Editing a helical minibinder against a gamma-butyrobetaine hydroxylase-like domain

Target sequence: MKPTDIQIIGNEMAIKWENGDESFLSLAKLRKACPCAGCKGEMDVMGNTYKGPERPYKLTSFRIRSIKYVGGYAIQPIWEDDHSTGLYAYDYLRAVADSPGSE

Starting binder sequence: MRKLHRRVAERLARRYARKLPKDPKAAFVARGILAYFLNNPHEFFAGVDESLSERELDRILSERMGRAMIEIIEKNLGREKLEKFLQ

The two are predicted to dock like this:
């Protein structure tokens, strides 16, 4: 299932899905769910993270400069803090949007 | 947030929801603005006197919502769509 429209509204992302569903999630929630290795850390087989966070979040970490569509299967947000390494496959994007959670 | 503030915010959102634009993209953006308003009440109640009547709260929040809608629609859809939205 893929998005047909994505809009940034204040501090939220609004997503229209091809089945007509709509999702609204905060940009902070999206950023904290970034799937890239730098944000999640890399883990060994014991589950230990061997690379710590690259830097703390700033206000610009939660503002989006632009969004790229990648291969018809994912989006790649370009954040105002210059972070752009997260590739959110549409299934993952929907799961983040639907998950309960703060921010 | 006080029960009164939530009631006023929900009533305002229902008023705007009854007058969504006919253009599907504008309607989607308008629904997003309503969600933003309801999910971020601290931005719309900041500095509001807690002793205000429901009528006064409605007036103040309507003005704040209107200003936010202008800014968001222009940013997301451009001035031409903003002008049509304001009609």
């Amino acid at each position: 299932m893929k998005p047909t429209d994505i809009q940034i509204i204040g501090n939220e992302m609004a997503i229209k899905w091809e089945n007509g569903d709509e999702s609204f999630l905060s940009l902070a929630k999206l950023r904290k769910a970034c799937p890239c290795a730098g944000c999640k850390g890399e883990m060994d087989v014991m589950g230990n993270t061997y690379k710590g966070p690259e830097r703390p979040y700033k206000l610009t970490s939660f503002r989006i400069r632009s969004i790229k569509y990648v291969g018809g299967y994912a989006i790649q947000p370009i954040w105002e803090d210059d972070h752009s390494t997260g590739l959110y496959a549409y299934d993952y994007l929907r799961a983040v949007a639907d998950s309960p959670g703060s921010e | 947030m006080r029960k009164l503030h939530r009631r006023v915010a929900e009533r305002l959102a229902r008023r705007y929801a009854r007058k969504l634009p006919k253009d599907p993209k504008a309607a989607f953006v308008a629904r997003g603005i309503l969600a933003y308003f309801l999910n971020n009440p601290h931005e719309f109640f900041a500095g509001v006197d807690e002793s205000l009547s429901e009528r006064e709260l409605d007036r103040i929040l309507s003005e704040r919502m209107g200003r936010a809608m202008i800014e968001i629609i222009e940013k997301n859809l451009g001035r031409e769509k903003l002008e049509k939205f304001l009609q």

The target is a gamma-butyrobetaine hydroxylase-like N-terminal domain-containing protein from Verrucomicrobiota, and the binder is a miniprotein of 87 residues. The site lies mostly on the target's strands, where nonpolar Ile9, Ala14 and Phe24 sit among polar Asp5, Gln7, Glu12, Lys16 and Glu22, beside a loop formed by Gly10 and Asn11. The binder meets this surface with its second helix, the following loop and part of its third helix.

All structures and changes in binding described here come from computation, and none has been measured. Each design is made from and compared with the parent, the best design up to that point.

The first design changes binder Phe28 to Arg. In helix 2 of the parent, the phenyl ring lies against target Asp5, Gln7, Ala14, Ile15, Lys16 and Glu22. The variant shows a large loss of predicted affinity, and the parent stays. No bound arrangement can be modelled with confidence, so the new contacts are unknown. Although acids border this patch, it probably offers mainly backbone and side-chain carbon, which a flat ring covers better than a charged group does.

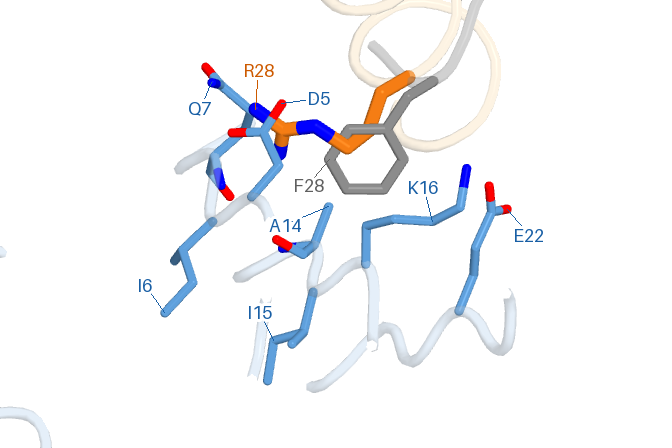
Binder Phe28 to Arg, overlaid on the parent's pose, with the old side chain gray, the new one orange and target residues, including Asp5, Ala14 and Lys16, blue. Here and below, any dashes link polar atoms that lie close in one sampled model; some don't hold up in repeat predictions, and the text doesn't count them.

The next design changes Ile72 to Phe and Asn76 to Val, both in binder helix 3. Ile72 touches target Ile9, while Asn76 hydrogen bonds to target Gln7 and the backbone of Ile8. The predicted affinity conferred by the pair roughly equals that of the parent, and neither edit is kept. Phe72 contacts target Ile9 and Gly10, and Val76 rests against Gln7. Elsewhere, binder Ile33 gains contact with target Ile9, and binder Val29 loses contact with Gln7. Added packing may offset the lost hydrogen bonds.

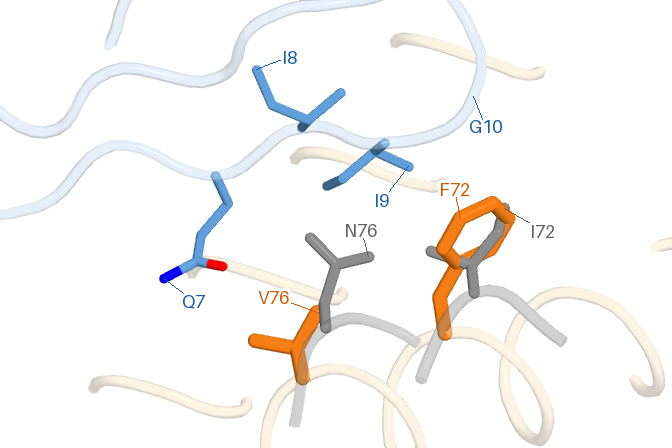
Binder Ile72 to Phe and Asn76 to Val, beside target Gln7, Ile8, Ile9 and Gly10.

Another pair, Phe28 to Gln and Ile72 to Glu, replaces the binder's ring over target Ala14 and its helix 3 contact with target Ile9. This mutant is classified as strongly affinity-reducing in the prediction and is set aside. It has no reliable placement on the target. Both edits put polar groups where hydrocarbon packed, which plausibly makes burial costly, but their effects cannot be separated.

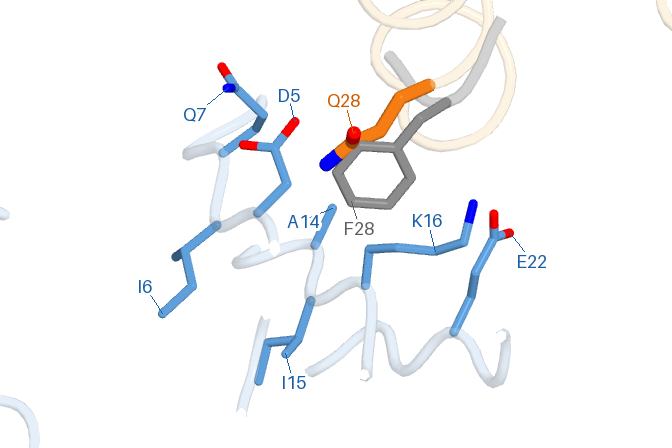
Binder Phe28 to Gln, overlaid on the parent's pose near target Gln7, Ala14 and Lys16.

Arg31 to Ala shortens a helix 2 side chain that lies against target Glu22 and forms a salt bridge with it, while sitting near the like charge of target Lys16. The computed annotation is strongly affinity-reducing, so Arg31 stays. Modelling yields no trustworthy complex. The likely reading is that pairing with Glu22 is worth much more than any relief from repulsion by Lys16.

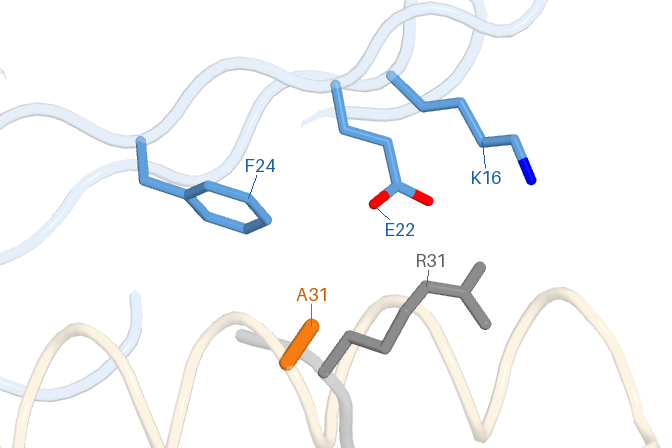
Binder Arg31 to Ala, with target Lys16, Glu22 and Phe24.

Arg31 to Phe is next combined with Tyr36 to Gly. The arginine pairs with target Glu22, and the tyrosine, also in helix 2, covers target Ile9, Gly10, Asn11 and Glu12. Following these edits, the binder is expected to bind far less tightly, and both are dropped. Its position on the target is uncertain. The missing salt bridge, the missing tyrosine ring and glycine's tendency to loosen a helix could each contribute.

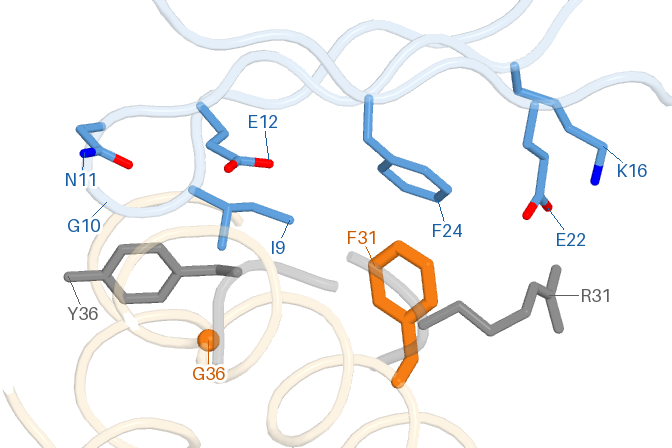
Binder Arg31 to Phe and Tyr36 to Gly, overlaid on the parent's pose near target Ile9, Asn11, Glu12 and Glu22.

Ala35 to Tyr enlarges a helix 2 residue whose methyl group touches target Phe24. The variant shows a gain in predicted affinity and becomes the parent. Tyr35 lies against both Phe24 and Glu12 of the target and hydrogen bonds to the backbone of Phe24. Alanine apparently leaves room unused. Tyrosine suits such a space because its ring supplies packing surface while its hydroxyl can reach an exposed backbone group on the strand.

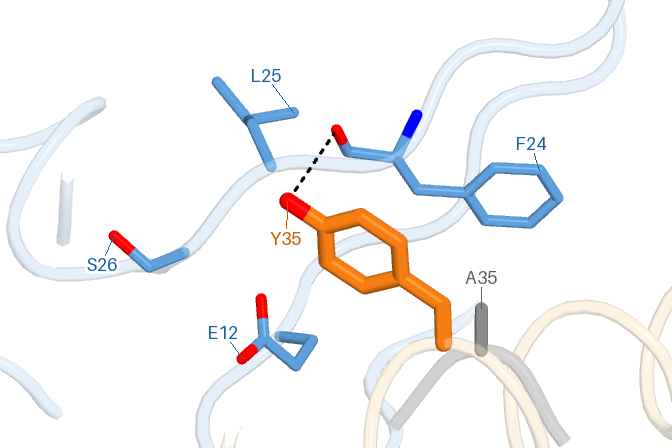
Binder Ala35 to Tyr, with target Glu12, Phe24, Leu25 and Ser26.

With Tyr35 in place, the following design changes Ala26 to Ile in helix 2 and Phe45 to Leu in a binder loop. Neither original residue has a lasting contact with the target. The predicted affinity conferred by the pair exceeds that of the parent, and both edits are carried forward. The new side chains make no lasting contact either, so the interface does not explain the gain. A change in the binder's own packing is possible, and neither edit can be credited alone.

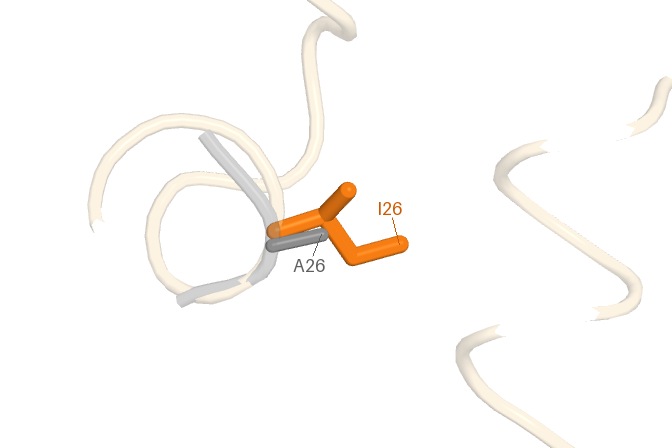
Binder Ala26 to Ile, with no target residue near enough to draw.

Glu63 to Arg reverses a charge in binder helix 3, at a position without a persistent target partner. The mutant is classified as approximately affinity-neutral in the prediction, and the parent is retained. Arg63 also finds no such partner, which probably explains why either charge serves.

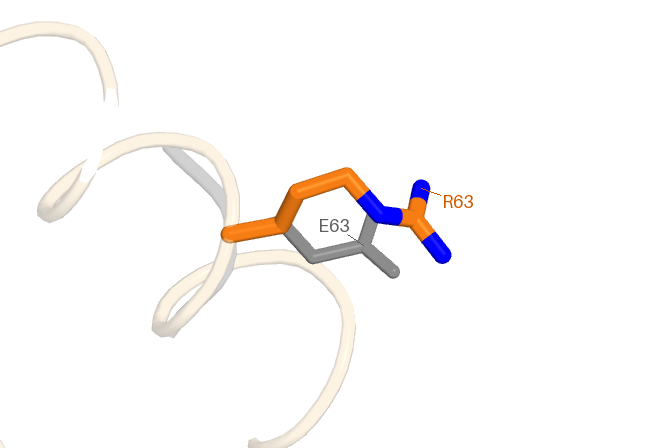
Binder Glu63 to Arg, with no target residue within drawing distance.

Phe28 to Asp returns to the ring over target Ala14 and its neighbours, which in this parent's model also reaches target Phe24. The computed annotation is strongly affinity-reducing, and the edit is discarded. No dependable bound structure emerges. Aspartate is probably too small and polar to replace the ring, and it would bring negative charge close to target Asp5 and Glu22. Neither sign of charge appears to suit this position.

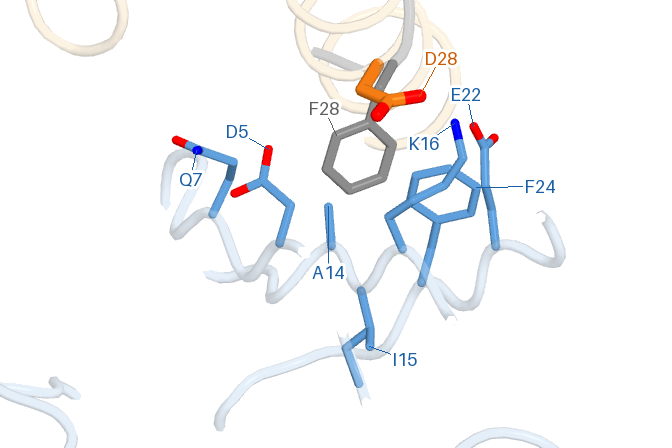
Binder Phe28 to Asp, overlaid on the parent's pose near target Asp5, Ala14, Glu22 and Phe24.

Lys25 to Met and Phe28 to Leu alter adjacent turns of helix 2. The lysine forms a salt bridge with target Asp5, at the edge of the patch covered by the ring. Following these edits, the binder is predicted to bind much less tightly, so the parent stands. Met25 only grazes Asp5, and Leu28 keeps most of the ring's partners but misses target Gln7. Binder Arg31 gains contact with target Phe24, while binder Tyr36 loses target Ile9. The lost charge pair, the poorer coverage by leucine, or both may be responsible.

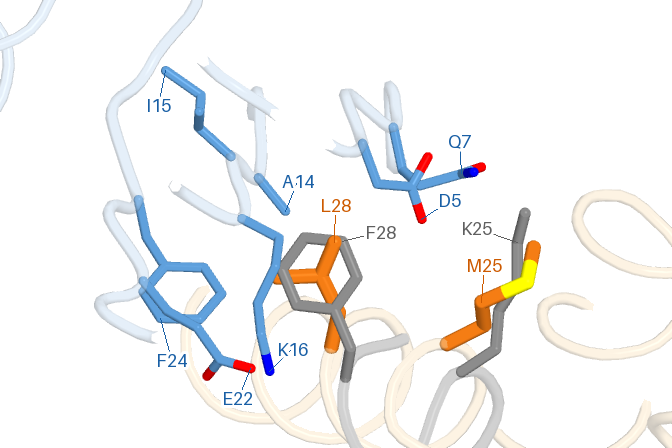
Binder Lys25 to Met and Phe28 to Leu, near target Asp5, Gln7, Ala14 and Lys16.

Met65 to Leu changes a helix 3 residue that makes no sustained contact with the target. The variant shows a gain in predicted affinity and is adopted as the parent. Leu65 has no sustained contact either, leaving the result unexplained by the interface. Leucine is less flexible than methionine and might steady the binder's fold, though that is conjecture.

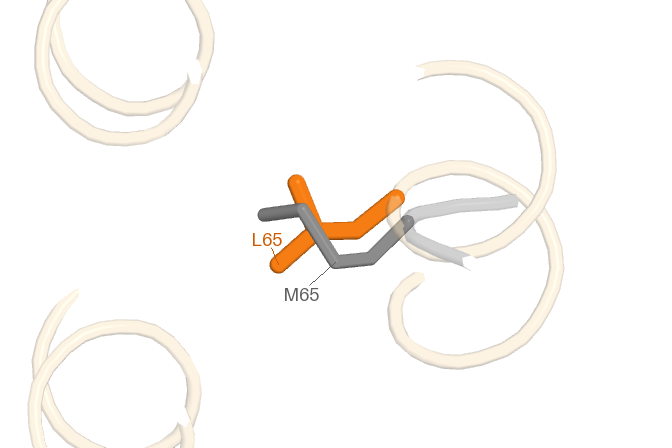
Binder Met65 to Leu, with no target residue close enough to appear.

Pro24 to Glu falls early in helix 2, where the proline has no regular target partner. The predicted affinity conferred by this edit about matches that of the parent, and Pro24 stays. Glu24 forms a salt bridge with target Lys16 but also approaches the negative charge of target Glu22. Attraction and repulsion may cancel, a common difficulty where a surface carries opposite charges side by side.

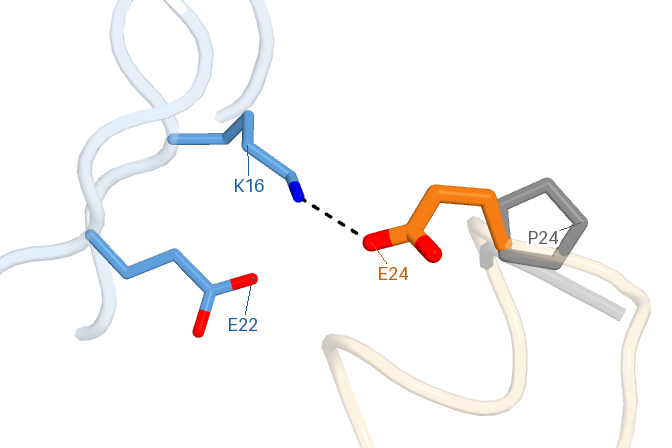
Binder Pro24 to Glu, with target Lys16 and Glu22.

Asn40 to Tyr alters the loop after helix 2, where the asparagine hydrogen bonds to target Asn11 and Glu12. The prediction classifies this mutant as affinity-reducing, and it is not kept. Tyr40 leans on both residues but retains a hydrogen bond only to Glu12. Binder Tyr35 also loses its bond to the target Phe24 backbone, and binder Tyr36 loses contact with target Ile9. The larger ring seems to disturb the fit of its neighbours.

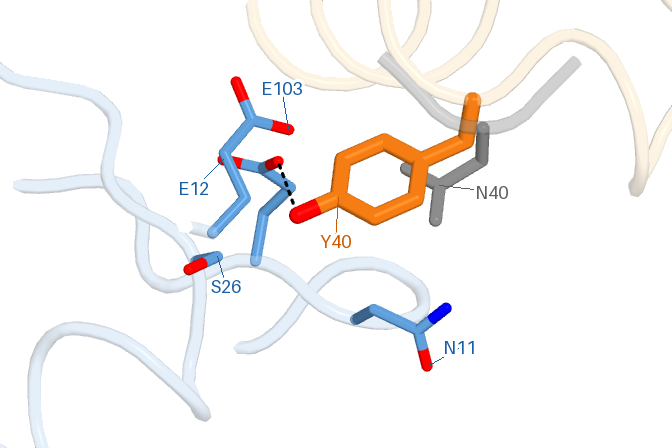
Binder Asn40 to Tyr, with target Asn11, Glu12, Ser26 and Glu103.

Lys25 to His changes the binder's salt bridge partner for target Asp5, this time with Phe28 intact. The computed annotation is roughly affinity-neutral, and the parent keeps lysine. His25 makes only glancing contact with Asp5, so the salt bridge appears to add little. This hints that Leu28 was the costlier part of the earlier pair, although histidine is not methionine and neither of those edits is tested alone.

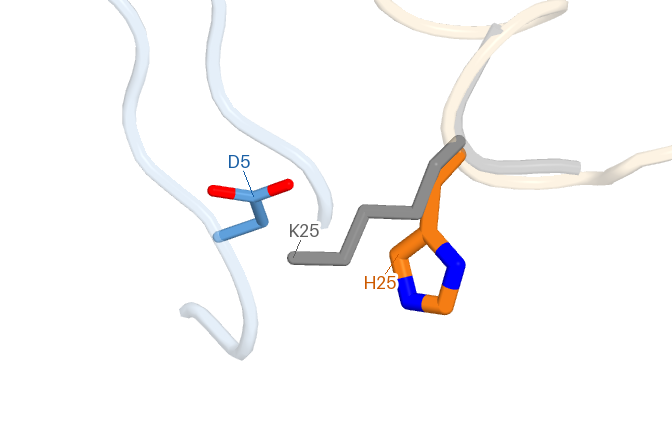
Binder Lys25 to His, beside target Asp5.

Phe28 to Tyr adds a hydroxyl to the binder ring that covers target Asp5, Gln7, Ala14, Ile15, Lys16 and Glu22. Following this edit, the binder is expected to bind less tightly, and phenylalanine stays. Tyr28 preserves those contacts and adds hydrogen bonds to the Asp5 side chain and the backbones of Asp5, Ala14 and Lys16. The contacts alone therefore do not explain the loss. One possibility is that the new bonds fail to repay the cost of stripping water from the hydroxyl, which fits the larger predicted losses with charged residues here.

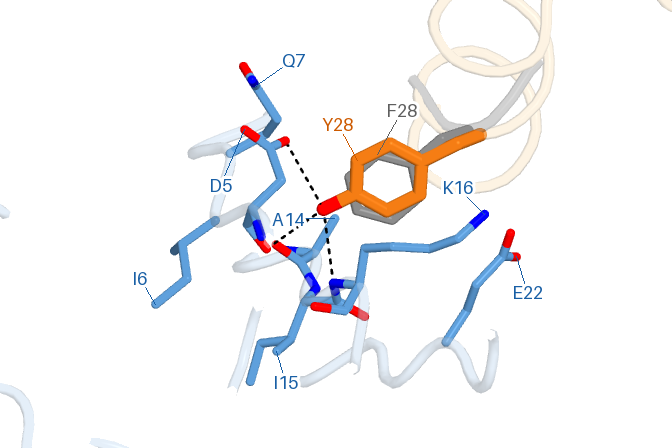
Binder Phe28 to Tyr, among target Asp5, Gln7, Ala14, Ile15, Lys16 and Glu22.

Asn39 to Ser shortens a helix 2 residue that hydrogen bonds to target Glu12 in the starting design but only brushes it in the parent. The variant shows near parity in predicted affinity and is not carried forward. Ser39 likewise makes little contact with Glu12, suggesting a peripheral position. Binder Tyr35 loses its hydrogen bond to the target Phe24 backbone, so that bond may matter less than the packing of its ring.

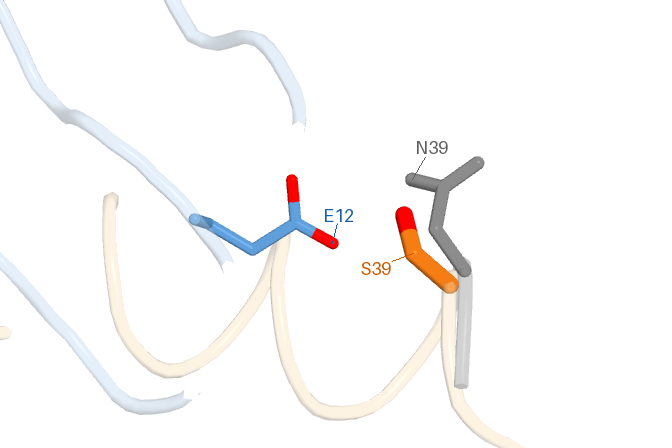
Binder Asn39 to Ser, beside target Glu12.

Arg31 to Asn puts a neutral amide in place of the binder charge that pairs with target Glu22 near Lys16. The predicted affinity conferred by this edit trails that of the parent, and arginine is retained. Asn31 hydrogen bonds to Glu22, while binder Ile33 loses its contact with target Ile9. A neutral hydrogen bond probably replaces the salt bridge only in part, consistent with the larger predicted loss in an earlier parent for alanine, which can make neither.

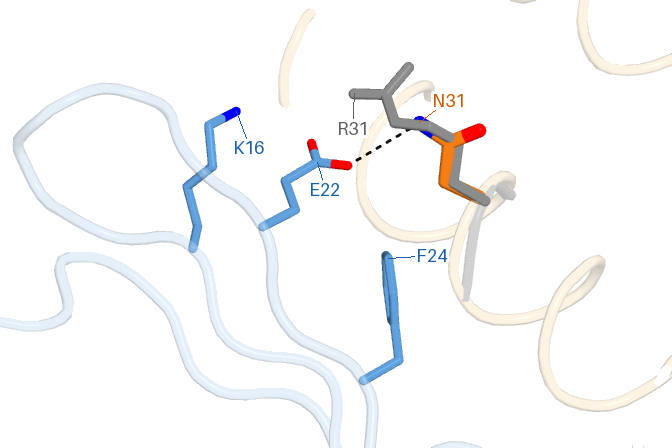
Binder Arg31 to Asn, with target Lys16, Glu22 and Phe24.

The best design overall carries Ala26 to Ile, Ala35 to Tyr, Phe45 to Leu and Met65 to Leu. Its predicted binding is far better than that of the starting design, and its interface is modelled with confidence.

Final binder sequence: MRKLHRRVAERLARRYARKLPKDPKIAFVARGILYYFLNNPHEFLAGVDESLSERELDRILSERLGRAMIEIIEKNLGREKLEKFLQ

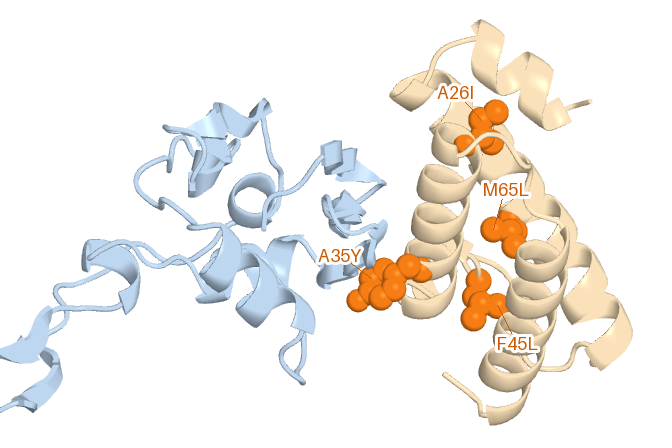
The whole final complex, with the target pale blue, the binder pale orange and the side chains that differ from the start shown as orange spheres.

Against this target, the predictions favor an interface built around three positions of binder helix 2. Position 28 calls for a plain phenyl ring over target Ala14 and its neighbours. Position 31 does best with arginine, whose long, positive side chain reaches target Glu22. Position 35 prefers tyrosine to alanine against target Phe24 and Glu12.

Around these, the favored design keeps a small hydrogen-bonding amide, Asn40, beside target Asn11 and Glu12. It covers target Ile9 with binder Ile33, Tyr36 and Ile72, and meets target Gln7 with binder Val29 and Asn76, although no edit isolates their separate contributions. Binder positions 24, 25, 39 and 63 tolerate the single edits tried, and positions 72 and 76 accept a nonpolar pair. Away from the interface, the predictions favor Leu65 and the combination of Ile26 with Leu45.

The predictions disfavor charge or even an added hydroxyl at binder position 28, loss of the positive charge at 31, and a bulky ring at 40. On this surface, an extra hydrogen bond or salt bridge does not by itself raise predicted affinity, so each should be weighed against nearby charges and the cost of burying a polar group.